Interviewer: The target is a PPOX-class F420-dependent oxidoreductase from an unclassified member of the Halobacteriales.

Target sequence: MAEDIPAQYHDLFDEPNFATFATKMPAGTPQQTVVWVDREERESVDRVLVNTERGRQKERNVQRDPLVGVCIIDPEDGYRYVSVRGRVEEVTAEGADDHADMLARQYMDVEEYPSREEEEGDRVVLRVEPLRVTGTESA

Starting binder: SSGLTEEEKAEDERLYKRYIRSIRFILTVAKLEGQKELDPSDKAYIEWAIEKIKEYLEKKANQ

The predicted pose of the binder on its target:
Amino acid sequence: MAEDIPAQYHDLFDEPNFATFATKMPAGTPQQTVVWVDREERESVDRVLVNTERGRQKERNVQRDPLVGVCIIDPEDGYRYVSVRGRVEEVTAEGADDHADMLARQYMDVEEYPSREEEEGDRVVLRVEPLRVTGTESA
Amino acid sequence: SSGLTEEEKAEDERLYKRYIRSIRFILTVAKLEGQKELDPSDKAYIEWAIEKIKEYLEKKANQ
Repeated sequence: MAEDIPAQYHDLFDEPNFATFATKMPAGTPQQTVVWVDREERESVDRVLVNTERGRQKERNVQRDPLVGVCIIDPEDGYRYVSVRGRVEEVTAEGADDHADMLARQYMDVEEYPSREEEEGDRVVLRVEPLRVTGTESA
Repeated sequence: SSGLTEEEKAEDERLYKRYIRSIRFILTVAKLEGQKELDPSDKAYIEWAIEKIKEYLEKKANQ
């Protein structure tokens, strides 16, 4: 059952914060990488979007096992964080270049993702359905 | 250069600290995961952020 992202944590996804993204290696051990993220609004349950290059280890991991983790610690307050246990429901190149450009605008103040020609694989969106969302607020 | 408001100075310092933390985070994870080369997006971000850091330090030196 999907679980929505509480409004008190929306800013952590909507501002250009770096997230850790946990995926399962073939041996079943976790791998964690640093990713750009955003939040896709939905009527019922919002999604977490991750953009990556097809063929990267994290993308290969989610193709084999869609269970993932996403954690964002507030860069201004290390006691405030949100943690998502989720499932990648879709891996798609559709709209992924536009999505990468949007993230580059947010994270780097550039109009377009600058490294496209250096990459051998297509950009893809990993659409994460949150299954459980936990977090803390600063006291 | 012309004076910055206190609000503008605070925002510049906040972003400067964010750029430093982000670079450190990216490089630390890459090292711990045994990456021999950075993801192109990480390299692009770091190069951009270094230029933003240089801009901040130049502004601060002129105050």

Every structure, contact and binding outcome discussed here is a computer's prediction, not a laboratory measurement. In the first trial, D39R + Y45F changes the binder's loop and its second helix together. How does the pair fare?

Designer: It comes out behind in the prediction, so the starting design remains the incumbent. Asp39 forms salt bridges with the target's Arg56 and Arg123, though it also sits near Glu119, a like charge. Tyr45 rests against the target's Phe18 and Met108. With both changes, the model no longer places the binder confidently. Arginine facing two arginines probably means repulsion, but this trial can't separate that from the effect of Y45F.

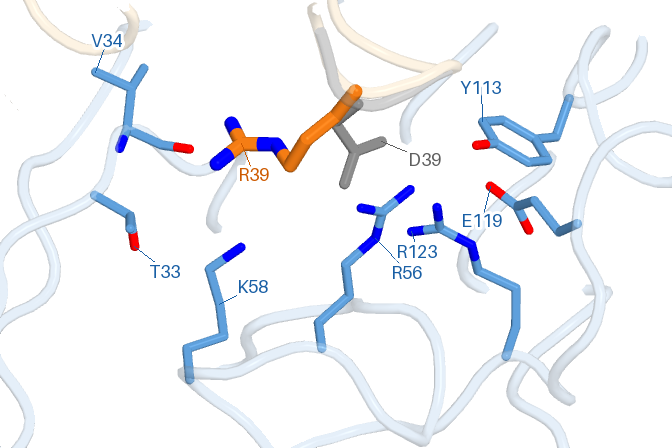
D39R laid onto the earlier design's pose, with the old side chain gray, the new one orange and target residues including Arg56, Lys58, Glu119 and Arg123 blue. The close-ups each come from a single predicted structure, whose polar contacts are dashed; the text counts only contacts that most of the models share.

Interviewer: Then take Y45F alone. It removes only a hydroxyl from that helix 2 residue.

Designer: That single change also comes out behind, and the incumbent stands. Tyr45 touches Phe18 and Met108 on the target; with phenylalanine, no confident placement emerges. The ring is still there, so the missing polar hydroxyl is the likely culprit, although the listed contacts show no hydrogen bond that would confirm it.

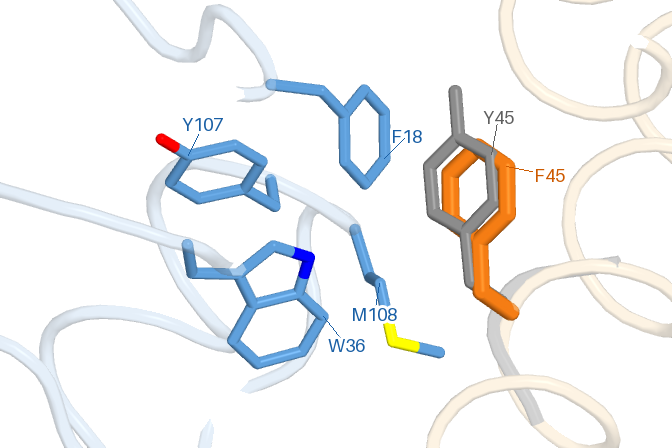
Y45F laid onto the earlier design's pose, near the target's Phe18, Trp36, Tyr107 and Met108.

Interviewer: Back to the loop, with D39E. The charge stays and the side chain grows slightly. What happens?

Designer: It comes out ahead, and Glu39 is carried forward. Asp39 had salt bridges with the target's Arg56 and Arg123. Glu39 still touches Arg56 but pairs with Lys58 instead, and it is no longer listed as crowding Glu119. Relief from that like charge may be what helps, since the number of salt bridges doesn't rise.

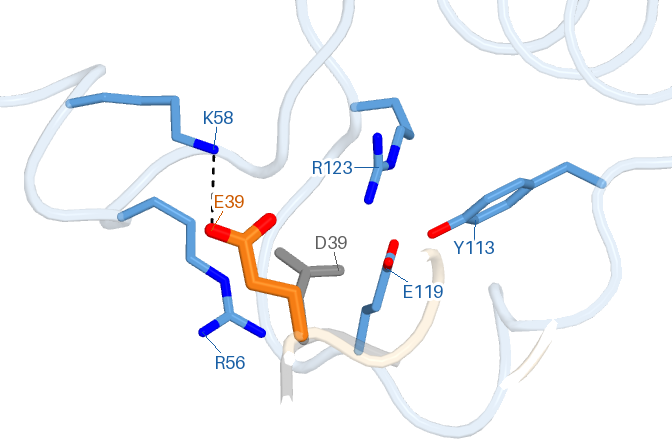
D39E beside the target's Arg56, Lys58, Tyr113, Glu119 and Arg123.

Interviewer: T5S is next, in the loop before helix 1.

Designer: It comes out level with the incumbent, which is kept. Neither Thr5 nor Ser5 has a lasting contact with the target. Swapping one small hydroxyl-bearing residue for another, away from the interface, gives the prediction little to respond to.

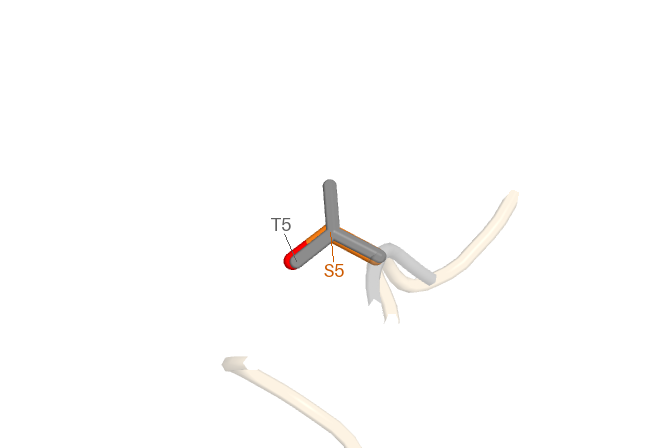
T5S, with no target residue close enough to be drawn.

Interviewer: E33R reverses a charge near the end of helix 1. Does the binder tolerate it?

Designer: No, it comes out far behind, and the incumbent is unchanged. The side chain of Glu33 hydrogen-bonds to the backbone of the target's Gln32 and lies against that residue. With Arg33, the confident placement disappears. The larger, oppositely charged side chain probably cannot replace what the acid does there.

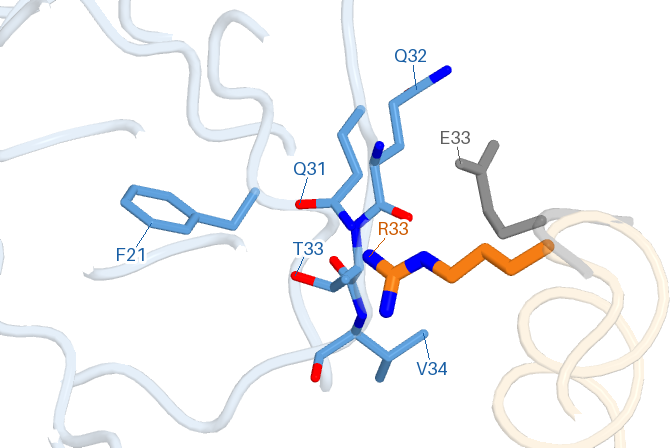
E33R laid onto the earlier design's pose, near the target's Phe21, Gln31, Gln32, Thr33 and Val34.

Interviewer: Now three changes at once: E39P + D42E + A44T, in the loop and helix 2.

Designer: Together they come out behind, so none is kept. Pro39 still touches the target's Arg56 but loses the salt bridge to Lys58. Glu42, like Asp42, only grazes Val34. Thr44 gains a hydrogen bond to Ser115 and contact with Pro114, while neighboring Pro40 shifts from Glu119 to Glu118. The lost charge at 39 is a plausible cost, but the trial doesn't isolate it.

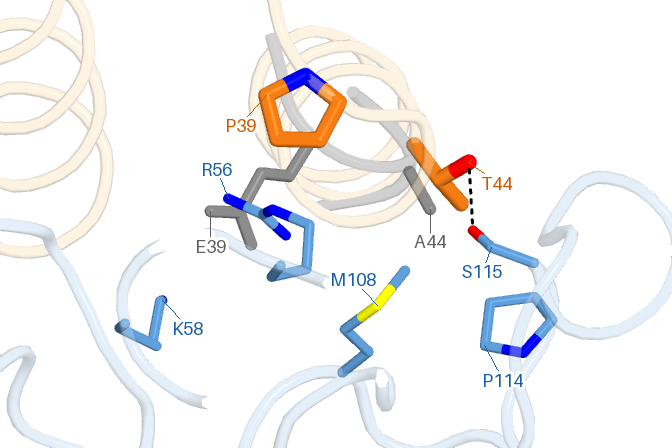
A44T and E39P near the target's Arg56, Lys58, Met108, Pro114 and Ser115.

Interviewer: E39K tests that loop position by itself, with a positive charge.

Designer: It comes out far behind, and Glu39 stays. Glu39 touches Arg56 and pairs with Lys58, both positively charged target residues. Lysine would face them with the same charge, so repulsion is the natural inference. The model finds no placement it trusts.

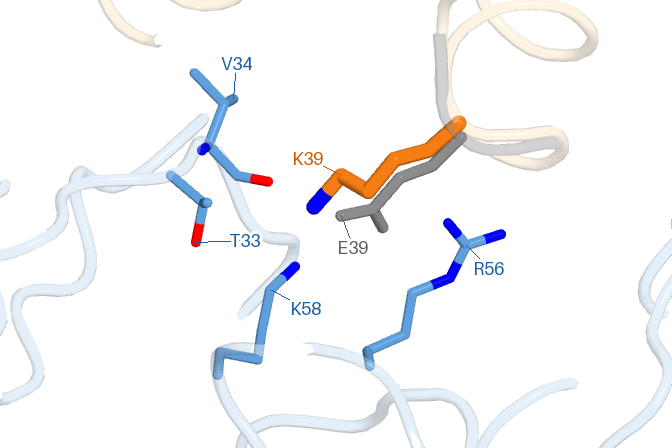
E39K laid onto the earlier design's pose, near the target's Thr33, Val34, Arg56 and Lys58.

Interviewer: I26K + Y45F puts a lysine in helix 1 and brings back the phenylalanine in helix 2.

Designer: The pair comes out far behind, leaving the incumbent in place. Ile26 and Tyr45 both touch the target's Phe18, and Tyr45 also reaches Met108. Once both are changed, the placement is no longer confident. A charged lysine is a poor match for an aromatic ring that isoleucine covers well, but Y45F has already come out behind alone, so the blame can't be divided.

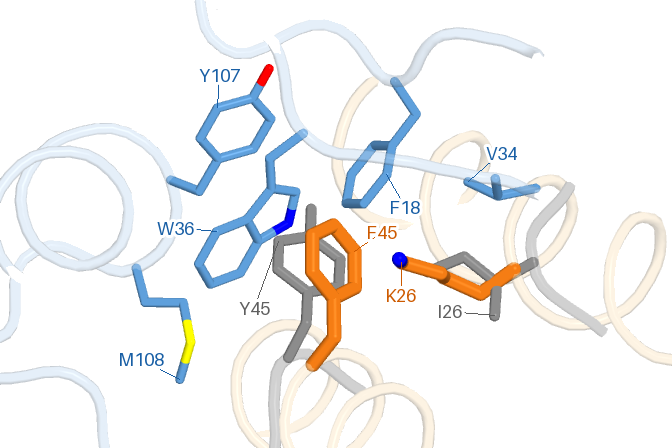
Y45F and I26K laid onto the earlier design's pose, near the target's Phe18, Val34, Trp36, Tyr107 and Met108.

Interviewer: What about R21Y + E39Q + Y45F, spread over helix 1, the loop and helix 2?

Designer: That set comes out far behind, and nothing is carried forward. Before the changes, the side chain of Arg21 hydrogen-bonds to the backbone of the target's Pro75, Glu39 pairs with Lys58, and Tyr45 covers Phe18 and Met108. Afterwards no confident placement remains. Glutamine gives up the negative charge at 39, a likely handicap, but three changes share this result.

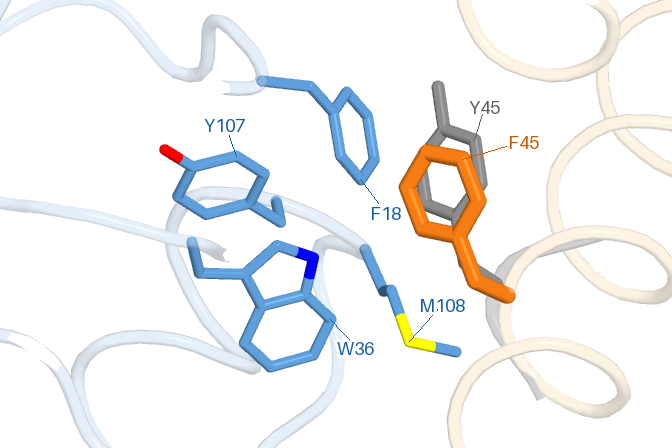
Y45F laid onto the earlier design's pose, near the target's Phe18, Trp36, Tyr107 and Met108.

Interviewer: F25Y + E33M stays within helix 1: one side chain gains a hydroxyl, the other loses its charge.

Designer: This one comes out behind, and the incumbent holds. Phe25 lies against the target's Phe18 and Val34, while Glu33 hydrogen-bonds to the backbone of Gln32. The changed pair has no confident placement. Methionine cannot offer the acid's polar contact, which may matter, but the effect of F25Y remains unseparated.

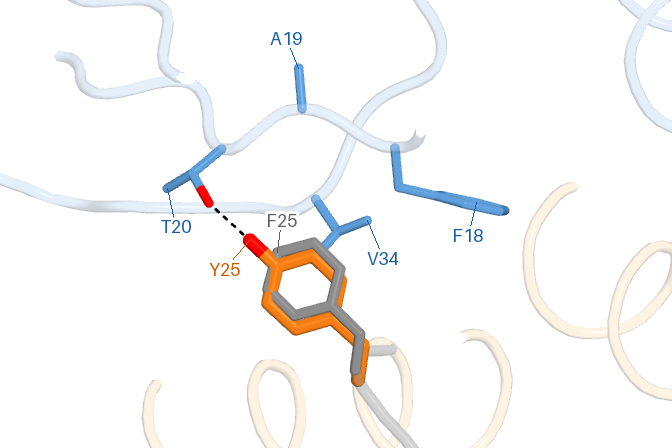
F25Y near the target's Phe18, Ala19, Thr20 and Val34.

Interviewer: S41E, early in helix 2, replaces a small polar residue with a longer, charged one.

Designer: It comes out far ahead, and Glu41 joins the incumbent. Ser41 touches only the target's Tyr113. Glu41 contacts Trp36 as well, hydrogen-bonds to Tyr113 and forms salt bridges with Arg56 and Arg123, despite lying near Glu119. Glu39 also regains a salt bridge to Arg56. The simplest inference is reach: serine is too short to make these contacts.

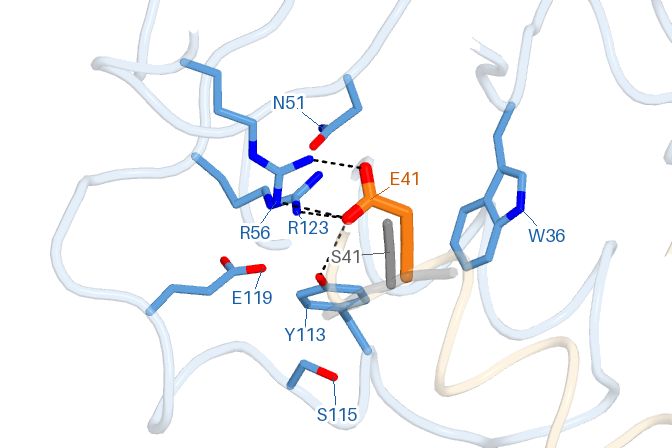
S41E among the target's Trp36, Asn51, Arg56, Tyr113, Ser115, Glu119 and Arg123.

Interviewer: Is the charge essential there? E41Q keeps the length and removes it.

Designer: It comes out level, so Glu41 stays. Gln41 still touches Trp36 and Tyr113 and hydrogen-bonds to Arg123, though the salt bridges at 41 go, as does the one between Glu39 and Arg56. That suggests a long polar side chain matters more here than a full charge, perhaps because losing the charge also removes the clash with Glu119.

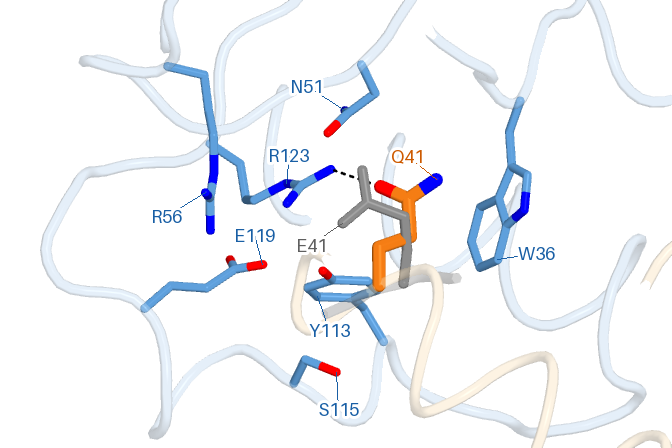
E41Q among the target's Trp36, Asn51, Arg56, Tyr113, Ser115, Glu119 and Arg123.

Interviewer: Y45D returns to helix 2, with a small acid replacing the aromatic ring.

Designer: It comes out far behind, and Tyr45 is retained. In the incumbent, Tyr45 touches the target's Phe18, Tyr107 and Met108. Aspartate is too small to cover that surface and brings a charge to a largely nonpolar patch, a likely reason the confident placement is lost.

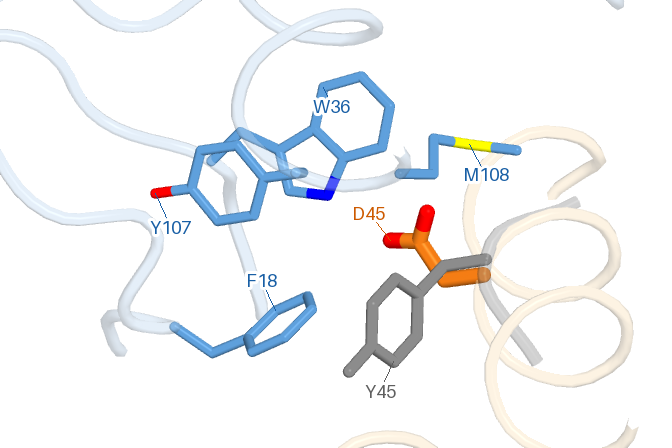
Y45D laid onto the earlier design's pose, near the target's Phe18, Trp36, Tyr107 and Met108.

Interviewer: Y19R + S22A makes two changes in helix 1.

Designer: The pair comes out ahead, and both changes are carried forward. Tyr19 has no steady contact with the target, whereas Arg19 just reaches Asp109, an opposite charge. Ala22 keeps serine's contact with Phe18 and is less polar, which suits an aromatic neighbor. Either could be helping; the trial doesn't say which.

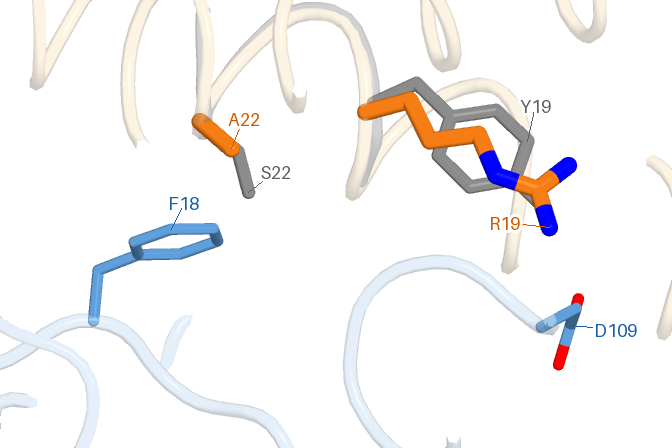
S22A and Y19R near the target's Phe18 and Asp109.

Interviewer: K31E + I46V alters one residue in each helix. Do they matter?

Designer: They come out behind, so Lys31 and Ile46 remain. Neither position has a steady target contact before or after. The only listed loss is elsewhere, the hydrogen bond from Glu41 to the target's Tyr113. The contacts don't really explain this result.

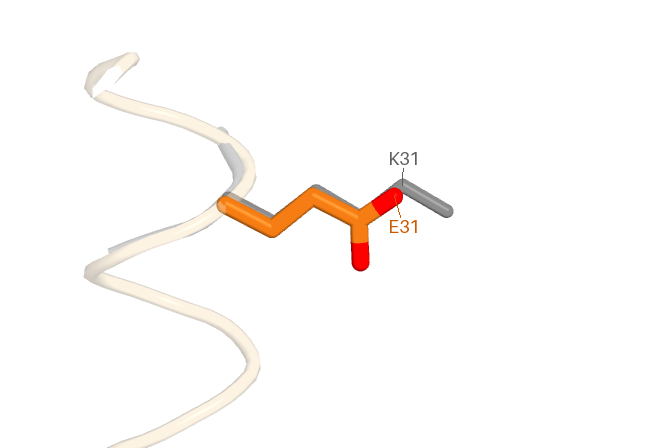
K31E, with no target residue close enough to be drawn.

Interviewer: I46V appears again in F25L + D42N + I46V.

Designer: This trio comes out ahead, and all three changes are kept. Leu25 holds on to the target's Val34 but gives up Phe18 and Thr20. Asn42 hydrogen-bonds to the backbone of Val34, which Asp42 only grazed. Val46 still makes no steady contact. Arg18 now meets Pro75, Ile26 meets Val34, and Tyr45 meets Tyr107. The hydrogen bond from Glu41 to Tyr113 is lost here too. Asn42's new bond may contribute, but credit belongs to the group.

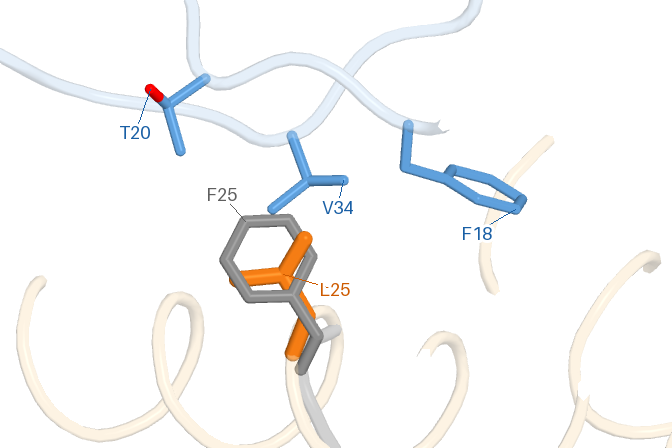
F25L near the target's Phe18, Thr20 and Val34.

Interviewer: R18K + E39Y keeps a positive charge in helix 1 and replaces the loop acid with an aromatic residue.

Designer: It comes out far behind, and the incumbent is unchanged. Arg18 hydrogen-bonds to the target's Asn17 and the backbone of Pro16, touches Pro75, and pairs with Glu76. Glu39 pairs with Arg56 and Lys58. The confident placement vanishes with both changes. Tyrosine cannot supply the negative charge at 39, a probable cost, but R18K may add its own.

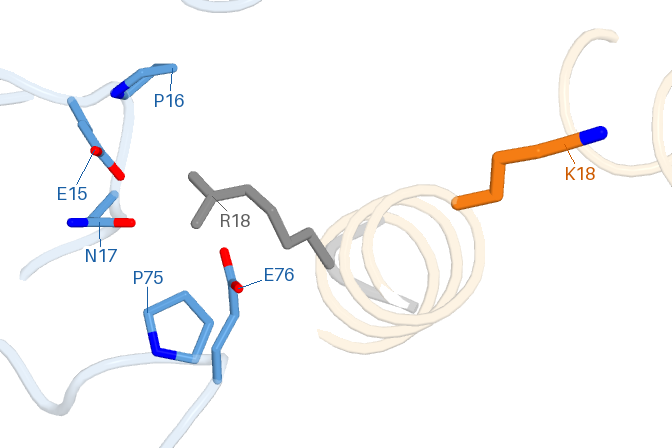
R18K laid onto the earlier design's pose, near the target's Glu15, Pro16, Asn17, Pro75 and Glu76.

Interviewer: And E33D, which shortens the acid near the end of helix 1?

Designer: It comes out level, so Glu33 stays. Glu33 hydrogen-bonds to the backbone of the target's Gln32; Asp33 switches to Gln31, through both a hydrogen bond and direct contact. Keeping an acid there probably preserves enough polar contact.

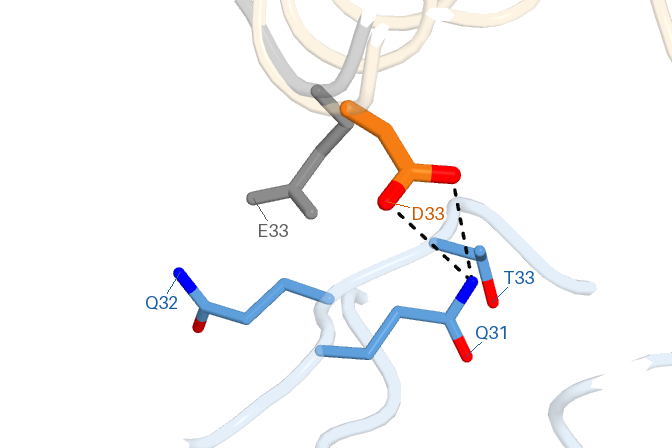
E33D near the target's Gln31, Gln32 and Thr33.

Interviewer: Where does that leave the overall best?

Designer: It is the design from the F25L + D42N + I46V trial, which also carries D39E, S41E, Y19R and S22A. It comes out far ahead of the starting design in the prediction.

Final binder: SSGLTEEEKAEDERLYKRRIRAIRLILTVAKLEGQKELEPENKAYVEWAIEKIKEYLEKKANQ

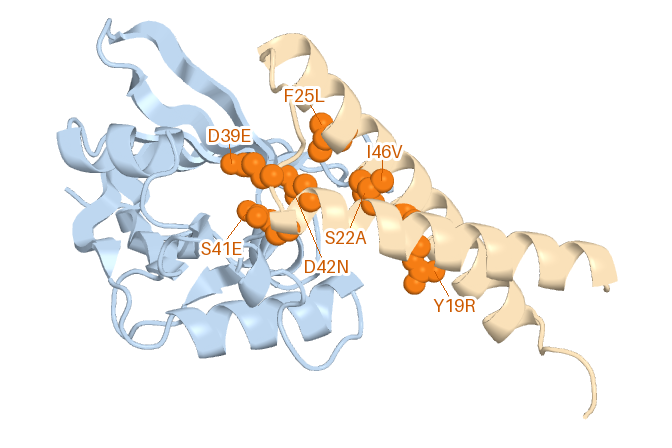
The whole final complex, with the target pale blue, the binder pale orange and the side chains that differ from the start shown as orange spheres.

Interviewer: What does this target want from a binder?

Designer: The predictions favor an acid at 39, facing Arg56 and Lys58. Glutamate beats aspartate, and lysine alone is heavily penalized; the other replacements fell behind only in combinations. At 41 they favor a long polar side chain reaching Trp36, Tyr113 and Arg123, with glutamate and glutamine level.

Tyrosine suits 45, against Phe18, Tyr107 and Met108; neither phenylalanine nor aspartate replaces it. At 33, either acid works beside Gln31 and Gln32, while arginine does not.

Around Phe18 and Val34, nonpolar residues at 22, 25, 26 and 29 fit the modelled contacts, and Asn42 adds a polar link to Val34, though no trial isolates any of these. Arginines at 14, 18 and 21 serve the Pro75 and Glu76 edge, again without a clean test. What to avoid is clearest: positive charge facing Arg56 and Lys58, and loss of the tyrosine at 45.